Minibinder design against bacterial holo-[acyl-carrier-protein] synthase

Target sequence: MEIGVDCIPISRFKNIEKNKNLLKKIFTEKEMEYCLKRKPSKQHFAVRFAAKEAILKALYPLNIILPLNQIEILNQEKTGQPYVNIKNLPKKLNIKLSLSHAGNMAIAHALIYK

Starting binder, 73 residues: DAELKRRVREFIDSYHAIAVEKIRLDPANDPNITQAELDRKLADLDRKEQELDKAAAAGGYTLEELSKVFKGQ

Here is the predicted structure of the unmutated complex.
């Protein structure tokens, strides 16, 4: 069982919409659609970035690395619960995710288990 | 196989570091940075990223394909 945590100031994402190339390097099209439909968008981008960082930290002891835009953070339509979509994740790995923000900080926890 | 995994890891780590640095470049975190200095730093990061893109393409890799090397197959 592996755990990762990350936090980042939401203000770091104040102008992220202006940098389309950076958006595409970090986020998937589905993530961008979700975040850009919500105003302000910065908190939604920030928490997804923290989630990807938390996941990478949890994957590190397993000798697994992935580009940021290959880790997709989505929300269940009915519950709003975050979940992770990774196309090439080794089978038998499960990822649970918890996201929060308070004031200017976004935080994410990732739990990876078999 | 080990050499391939090492090179792929270097590409992914380099792309990650560039993305993090672009996000870290925030006027609120360095009140003494001018707009010209910020633009210059961002342009330098863009140039480094373009060189990584060229190197990955020359080796026949996309970022998606780079991640497949760590499947453990």
């Amino acid at each position: 069982m592996e755990i990762g945590v990350d936090c980042i100031p939401i203000s770091r994402f104040k102008n992220i919409e202006k940098n389309k190339n950076l958006l595409k390097k970090i986020f998937t099209e589905k993530e961008m659609e979700y975040c850009l439909k919500r105003k302000p968008s910065k908190q939604h981008f920030a928490v997804r970035f923290a989630a990807k960082e938390a996941i990478l930290k949890a994957l590190y002891p397993l000798n697994i690395i992935l580009p940021l835009n290959q880790i997709e953070i989505l929300n269940q339509e009915k519950t709003g619960q975050p979940y992770v979509n990774i196309k090439n994740l080794p089978k038998k790995l499960n990822i649970k995710l918890s996201l929060s923000h308070a004031g200017n900080m976004a935080i994410a926890h990732a739990l990876i288990y078999k | 196989d080990a050499e391939l995994k090492r090179r792929v890891r270097e590409f992914i780590d380099s792309y990650h570091a560039i993305a993090v640095e672009k996000i870290r470049l925030d006027p609120a975190n360095d009140p003494n940075i001018t707009q010209a200095e910020l633009d210059r730093k961002l342009a330098d990061l863009d140039r480094k990223e373009q060189e990584l893109d060229k190197a990955a393409a020359a080796g026949g890799y996309t970022l998606e394909e780079l991640s497949k090397v760590f499947k453990g197959q």

The site on the synthase combined a helical face with nearby loops. The binder's first helix laid R9 and I12 against the target loop around I65, hydrogen-bonded through H16 to target E53, and set A19, K22 and I23 against a largely hydrophobic patch around target I26. The second helix met target K25, and the third reached target I65, P67, K87 and N88. All structures and outcomes here were computed, and none was measured.

1. E64P replaced a glutamate in the binder's third helix that formed a salt bridge with target K87. With this edit, the complex was predicted to form less readily, so the starting design remained the running best. The mutant could not be placed reliably on the target. Either the lost charge or proline's constraint on the backbone may have been responsible.

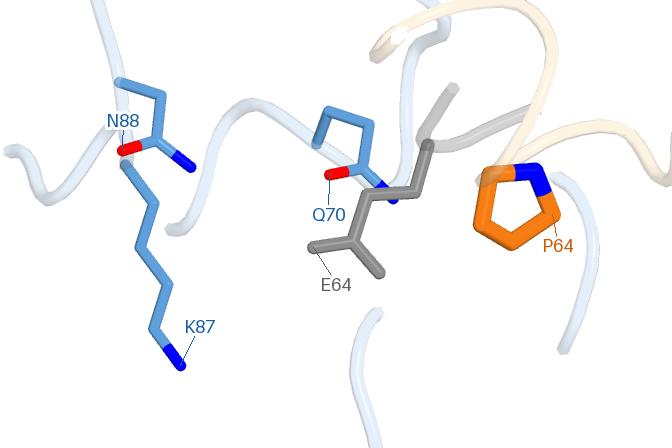
E64P is shown with the old side chain in gray, the new one in orange, and target Q70, K87 and N88 in blue. These views use one predicted model apiece and draw its polar contacts as dashes; the description keeps to bonds found in a majority of the models.

2. I23Y changed a first-helix isoleucine nestled among target R12, F13, I26 and F49. In this variant, the binder's modelled hold was far weaker, and the edit was dropped. No dependable binding arrangement emerged. Tyrosine was probably too bulky or too polar for this mostly hydrophobic recess.

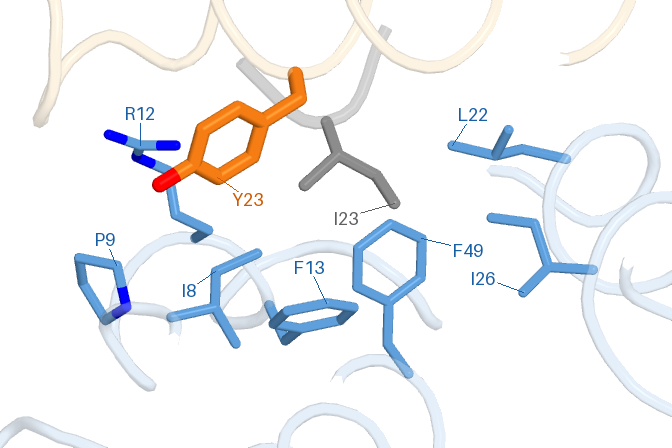
I23Y is laid onto the earlier design's pose, near target R12, F13, L22, I26 and F49.

3. R24A shortened a first-helix arginine that only grazed target R12. The mutant was expected to bind more avidly than the running best, and took its place. Alanine still only brushed R12, so the contacts did not explain the gain. Removing a positive charge near the target's arginine may have eased repulsion.

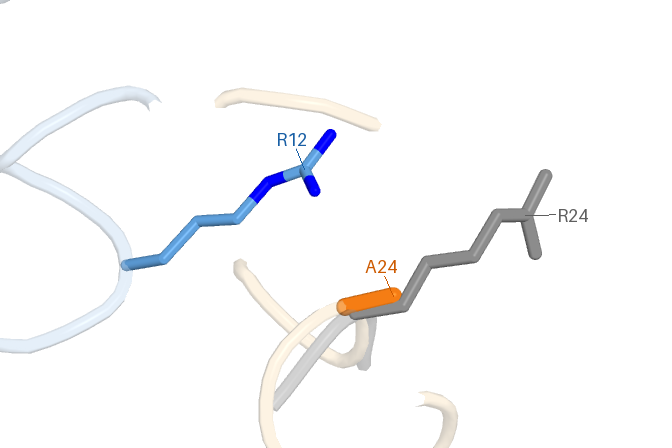
R24A is shown beside target R12.

4. D53N neutralized the second-helix aspartate that formed a salt bridge with target K25. The complex was predicted to form far less readily, and D53 stayed. The mutant's position on the target was uncertain. Since asparagine is about the size of aspartate, the missing charge was the likely cause.

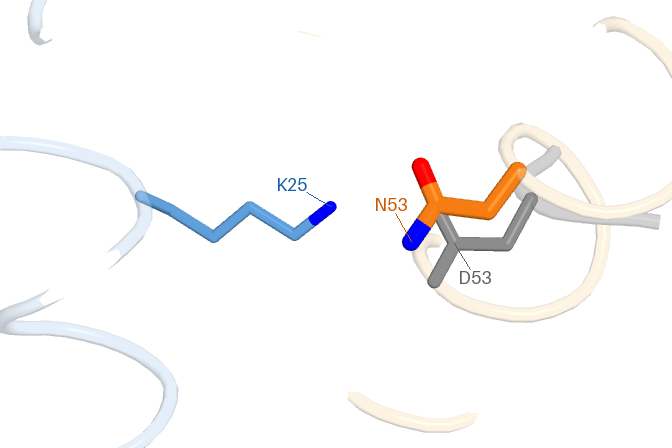
D53N is laid onto the earlier design's pose, beside target K25.

5. K71L replaced a third-helix lysine that, in the running best, rested against target P90. The variant's computed hold was stronger, and the edit was carried forward with R24A. Leucine touched target L66, N88 and L89, and the salt bridge from binder E64 to target K87 reappeared. A hydrophobic side chain probably suited these loop leucines better than a charged one.

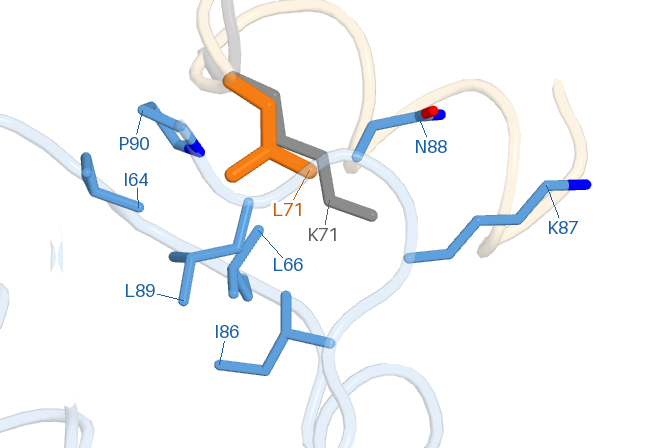
K71L is shown among target I64, L66, N88, L89 and P90.

6. L63N put a polar side chain where a third-helix leucine lay against target P67. The mutant was expected to bind much as the running best did, and was not kept. Asparagine still touched P67, reached target Q70 and hydrogen-bonded to target N69. The new polar contacts may only have offset the loss of hydrophobic surface.

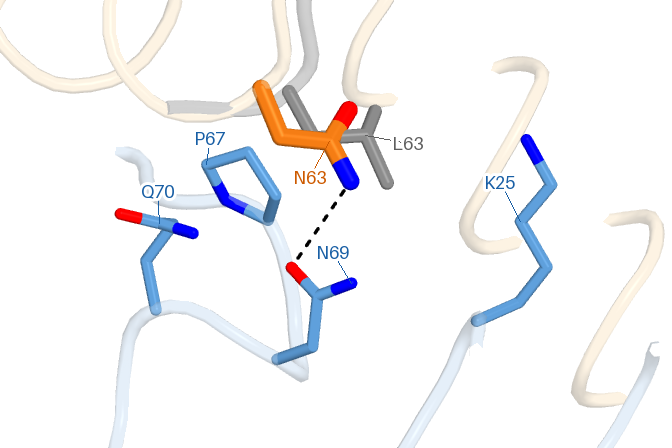
L63N is shown with target K25, P67, N69 and Q70.

7. L63I exchanged the same leucine, next to target P67, for its isomer. The complex was predicted to form about as readily, so leucine stayed. Isoleucine contacted target P67 and Q70, and the result suggested that exact side-chain shape mattered little here.

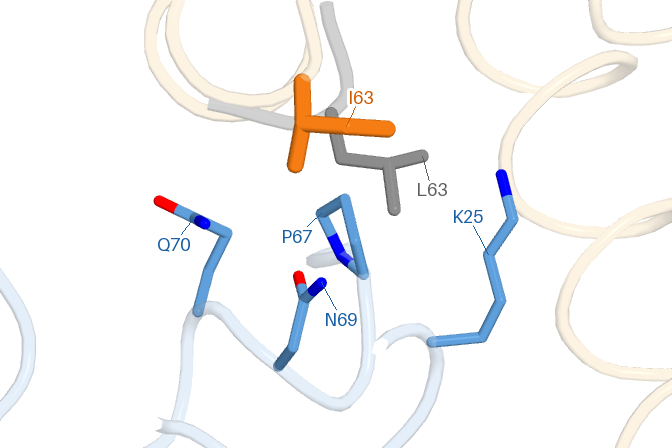
L63I is shown with target K25, P67, N69 and Q70.

8. P27L altered a proline in the loop after the binder's first helix, which had no lasting contact with the target. The modelled hold was essentially unchanged, and the edit was left out. Leucine reached target S11 and R12, polar residues that probably offered it little hydrophobic burial.

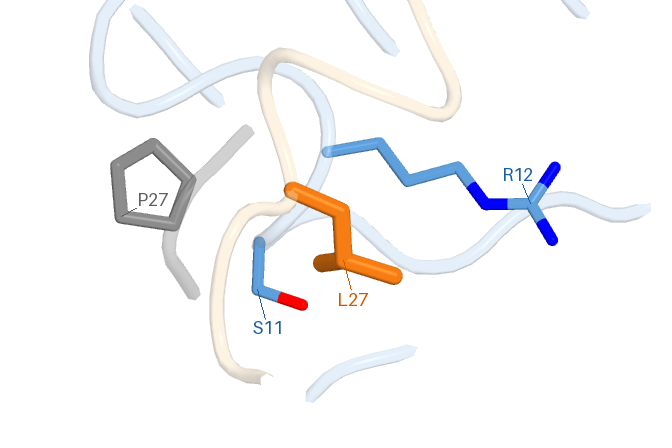
P27L is shown near target S11 and R12, with the old binder laid onto the new pose.

9. F70Y added a hydroxyl to the third-helix phenylalanine lying on target I64 and I65. The mutant was expected to bind about as avidly as the running best, which was retained. Tyrosine touched the same isoleucines, and its hydroxyl apparently neither helped nor interfered.

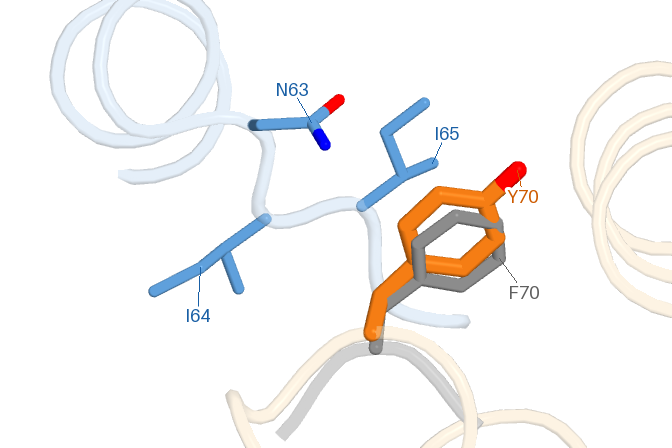
F70Y is shown with target N63, I64 and I65.

10. L63V shortened the binder's leucine beside target P67. The complex was predicted to form about as readily as before, and the edit was not adopted. Valine touched target P67 and Q70, as asparagine and isoleucine had. This position seemed tolerant of modest changes in size and polarity.

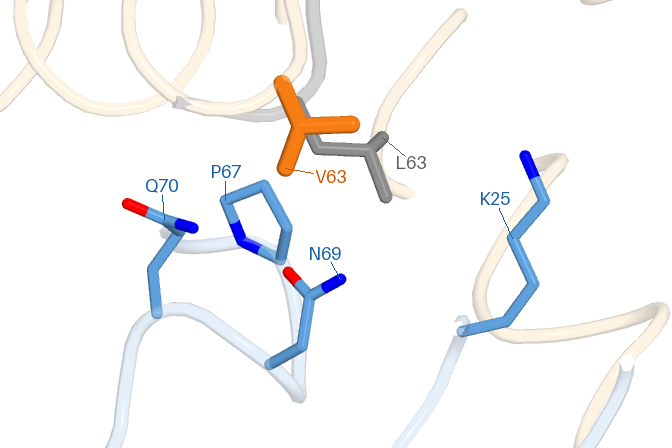
L63V is shown with target K25, P67, N69 and Q70.

11. F70M replaced the binder's aromatic ring on target I64 and I65 with a flexible hydrophobic chain. In this variant the predicted hold was stronger, making R24A + F70M + K71L the running best. Methionine kept only the I65 contact, while binder L71 gained target I64 and lost target L89. Binder I23 also reached target L22, and binder Q73 met target N88. The slimmer side chain may have let neighboring residues settle in a way that neither ring allowed.

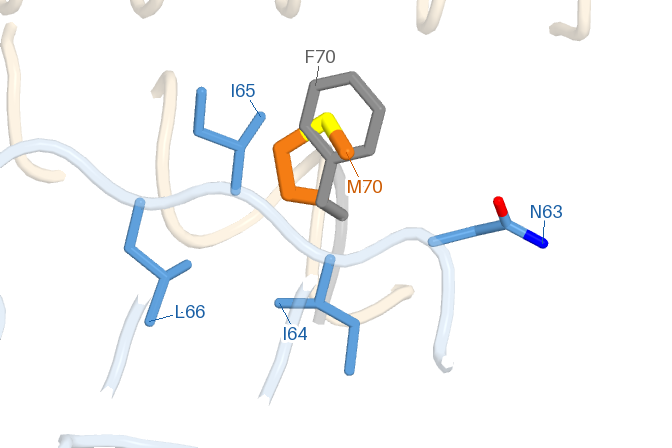
F70M is shown with target N63, I64, I65 and L66.

12. A28D introduced a negative charge at a binder loop alanine that made no consistent target contact. The mutant was expected to bind just about as the running best did, and was set aside. Aspartate formed a salt bridge with target K14. Such a pair on a loop may barely repay the cost of shedding water and losing mobility.

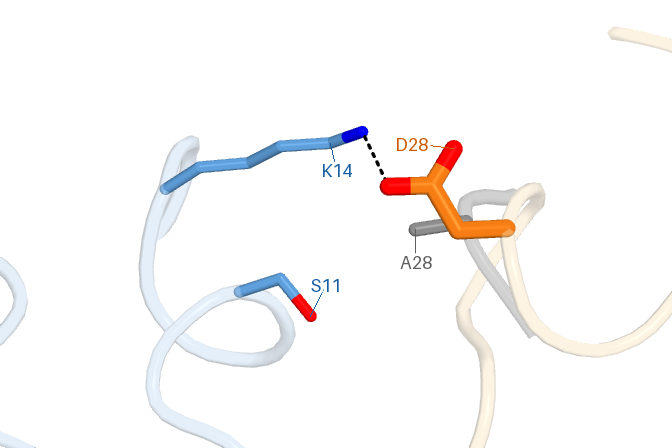
A28D is shown near target S11 and K14.

13. D26A removed the carboxylate from a binder loop residue resting against target R12. The complex was predicted to form about as readily, and D26 stayed. Alanine maintained the R12 contact, suggesting that the charge had contributed little despite the nearby arginine.

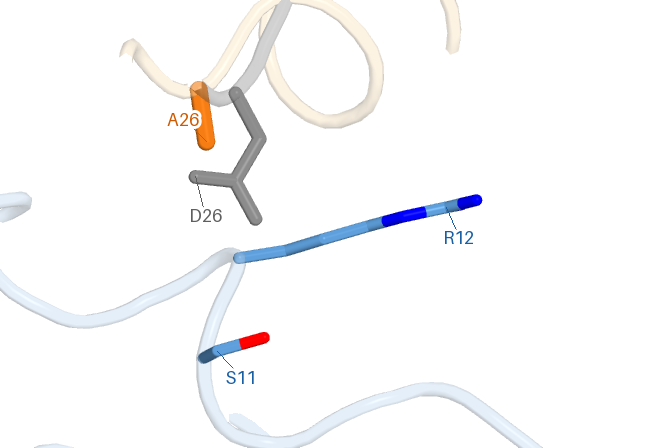
D26A is shown near target S11 and R12.

14. L71M changed the third-helix leucine that now touched target I64, L66 and N88. The variant's computed hold was weaker, so leucine was kept. Methionine retained L66 and reached target L89 but lost I64 and N88, while binder R9 gained a hydrogen bond to target N63. Branched leucine probably fitted between these loops better than unbranched methionine or lysine.

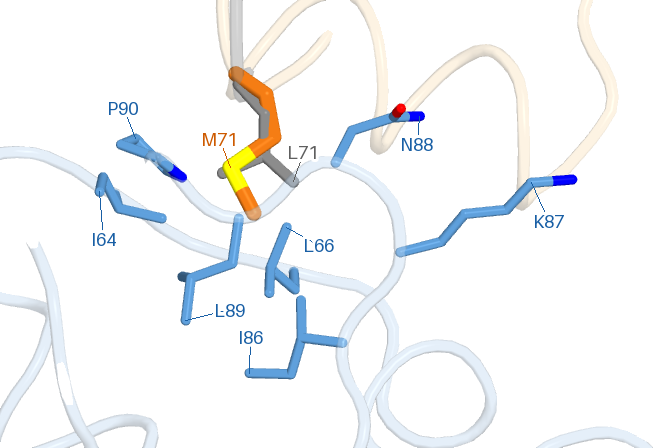
L71M is shown among target I64, L66, N88 and L89.

15. D53Y put an aromatic residue in place of the second-helix aspartate paired with target K25. The mutant was expected to bind far less avidly than the running best, and was discarded. Its placement was too uncertain to assign contacts. As with asparagine, losing the negative charge was the likely cause, perhaps compounded here by bulk.

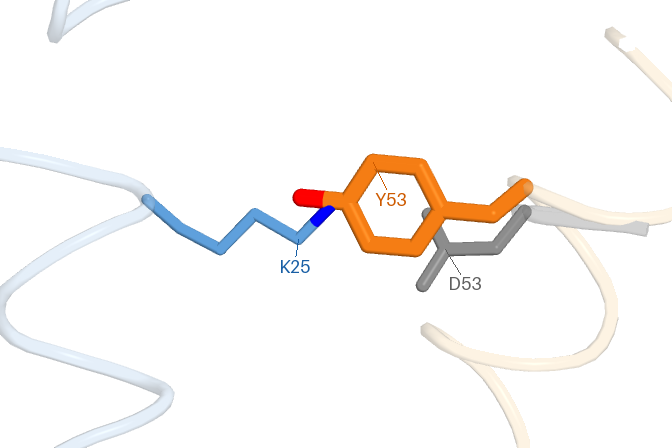
D53Y is laid onto the earlier design's pose, beside target K25.

16. E49D shortened a second-helix glutamate that leaned on target K25. The modelled hold was about the same, and the edit was not carried forward. Aspartate formed a salt bridge with K25, which binder L63 now touched as well. With binder D53 already paired to that lysine, a further bridge may have had little to add.

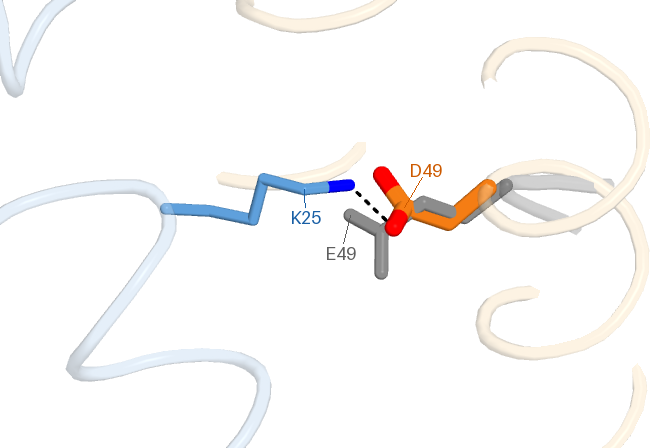
E49D is shown beside target K25.

The best design overall was R24A + F70M + K71L. It was predicted to bind far better than the starting binder, and its interface was modelled with confidence.

Final binder: DAELKRRVREFIDSYHAIAVEKIALDPANDPNITQAELDRKLADLDRKEQELDKAAAAGGYTLEELSKVMLGQ

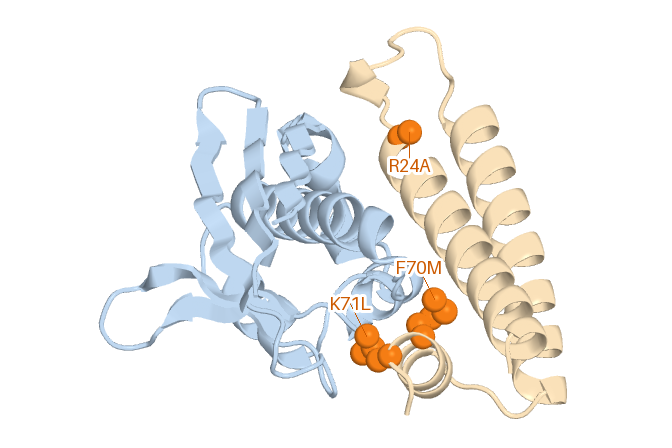
The whole final complex is shown with the target in pale blue, the binder in pale orange, and the side chains changed by R24A + F70M + K71L as orange spheres.

On the target's helical face, the predictions favored a compact aliphatic residue at binder position 23, against target F13, L22, I26 and F49, and a negative charge at position 53, opposite target K25. Near target R12, they preferred alanine to arginine at position 24. Along the target's loops, they favored flexible methionine at binder position 70 and branched leucine at 71. Binder R9, I12, H16, A19 and K22 also lined the interface, with H16 hydrogen-bonded to target E53, but these were never varied.

The predictions most strongly disfavored tyrosine at binder position 23 and uncharged replacements at 53. They also went against proline in place of E64, the partner of target K87, and against methionine or lysine at 71. Binder positions 26, 27, 28, 49 and 63 tolerated the edits tried, but added contacts there brought no predicted gain. The favored binder kept its charge pair with target K25 and matched the shape of each hydrophobic side chain to the patch it covered.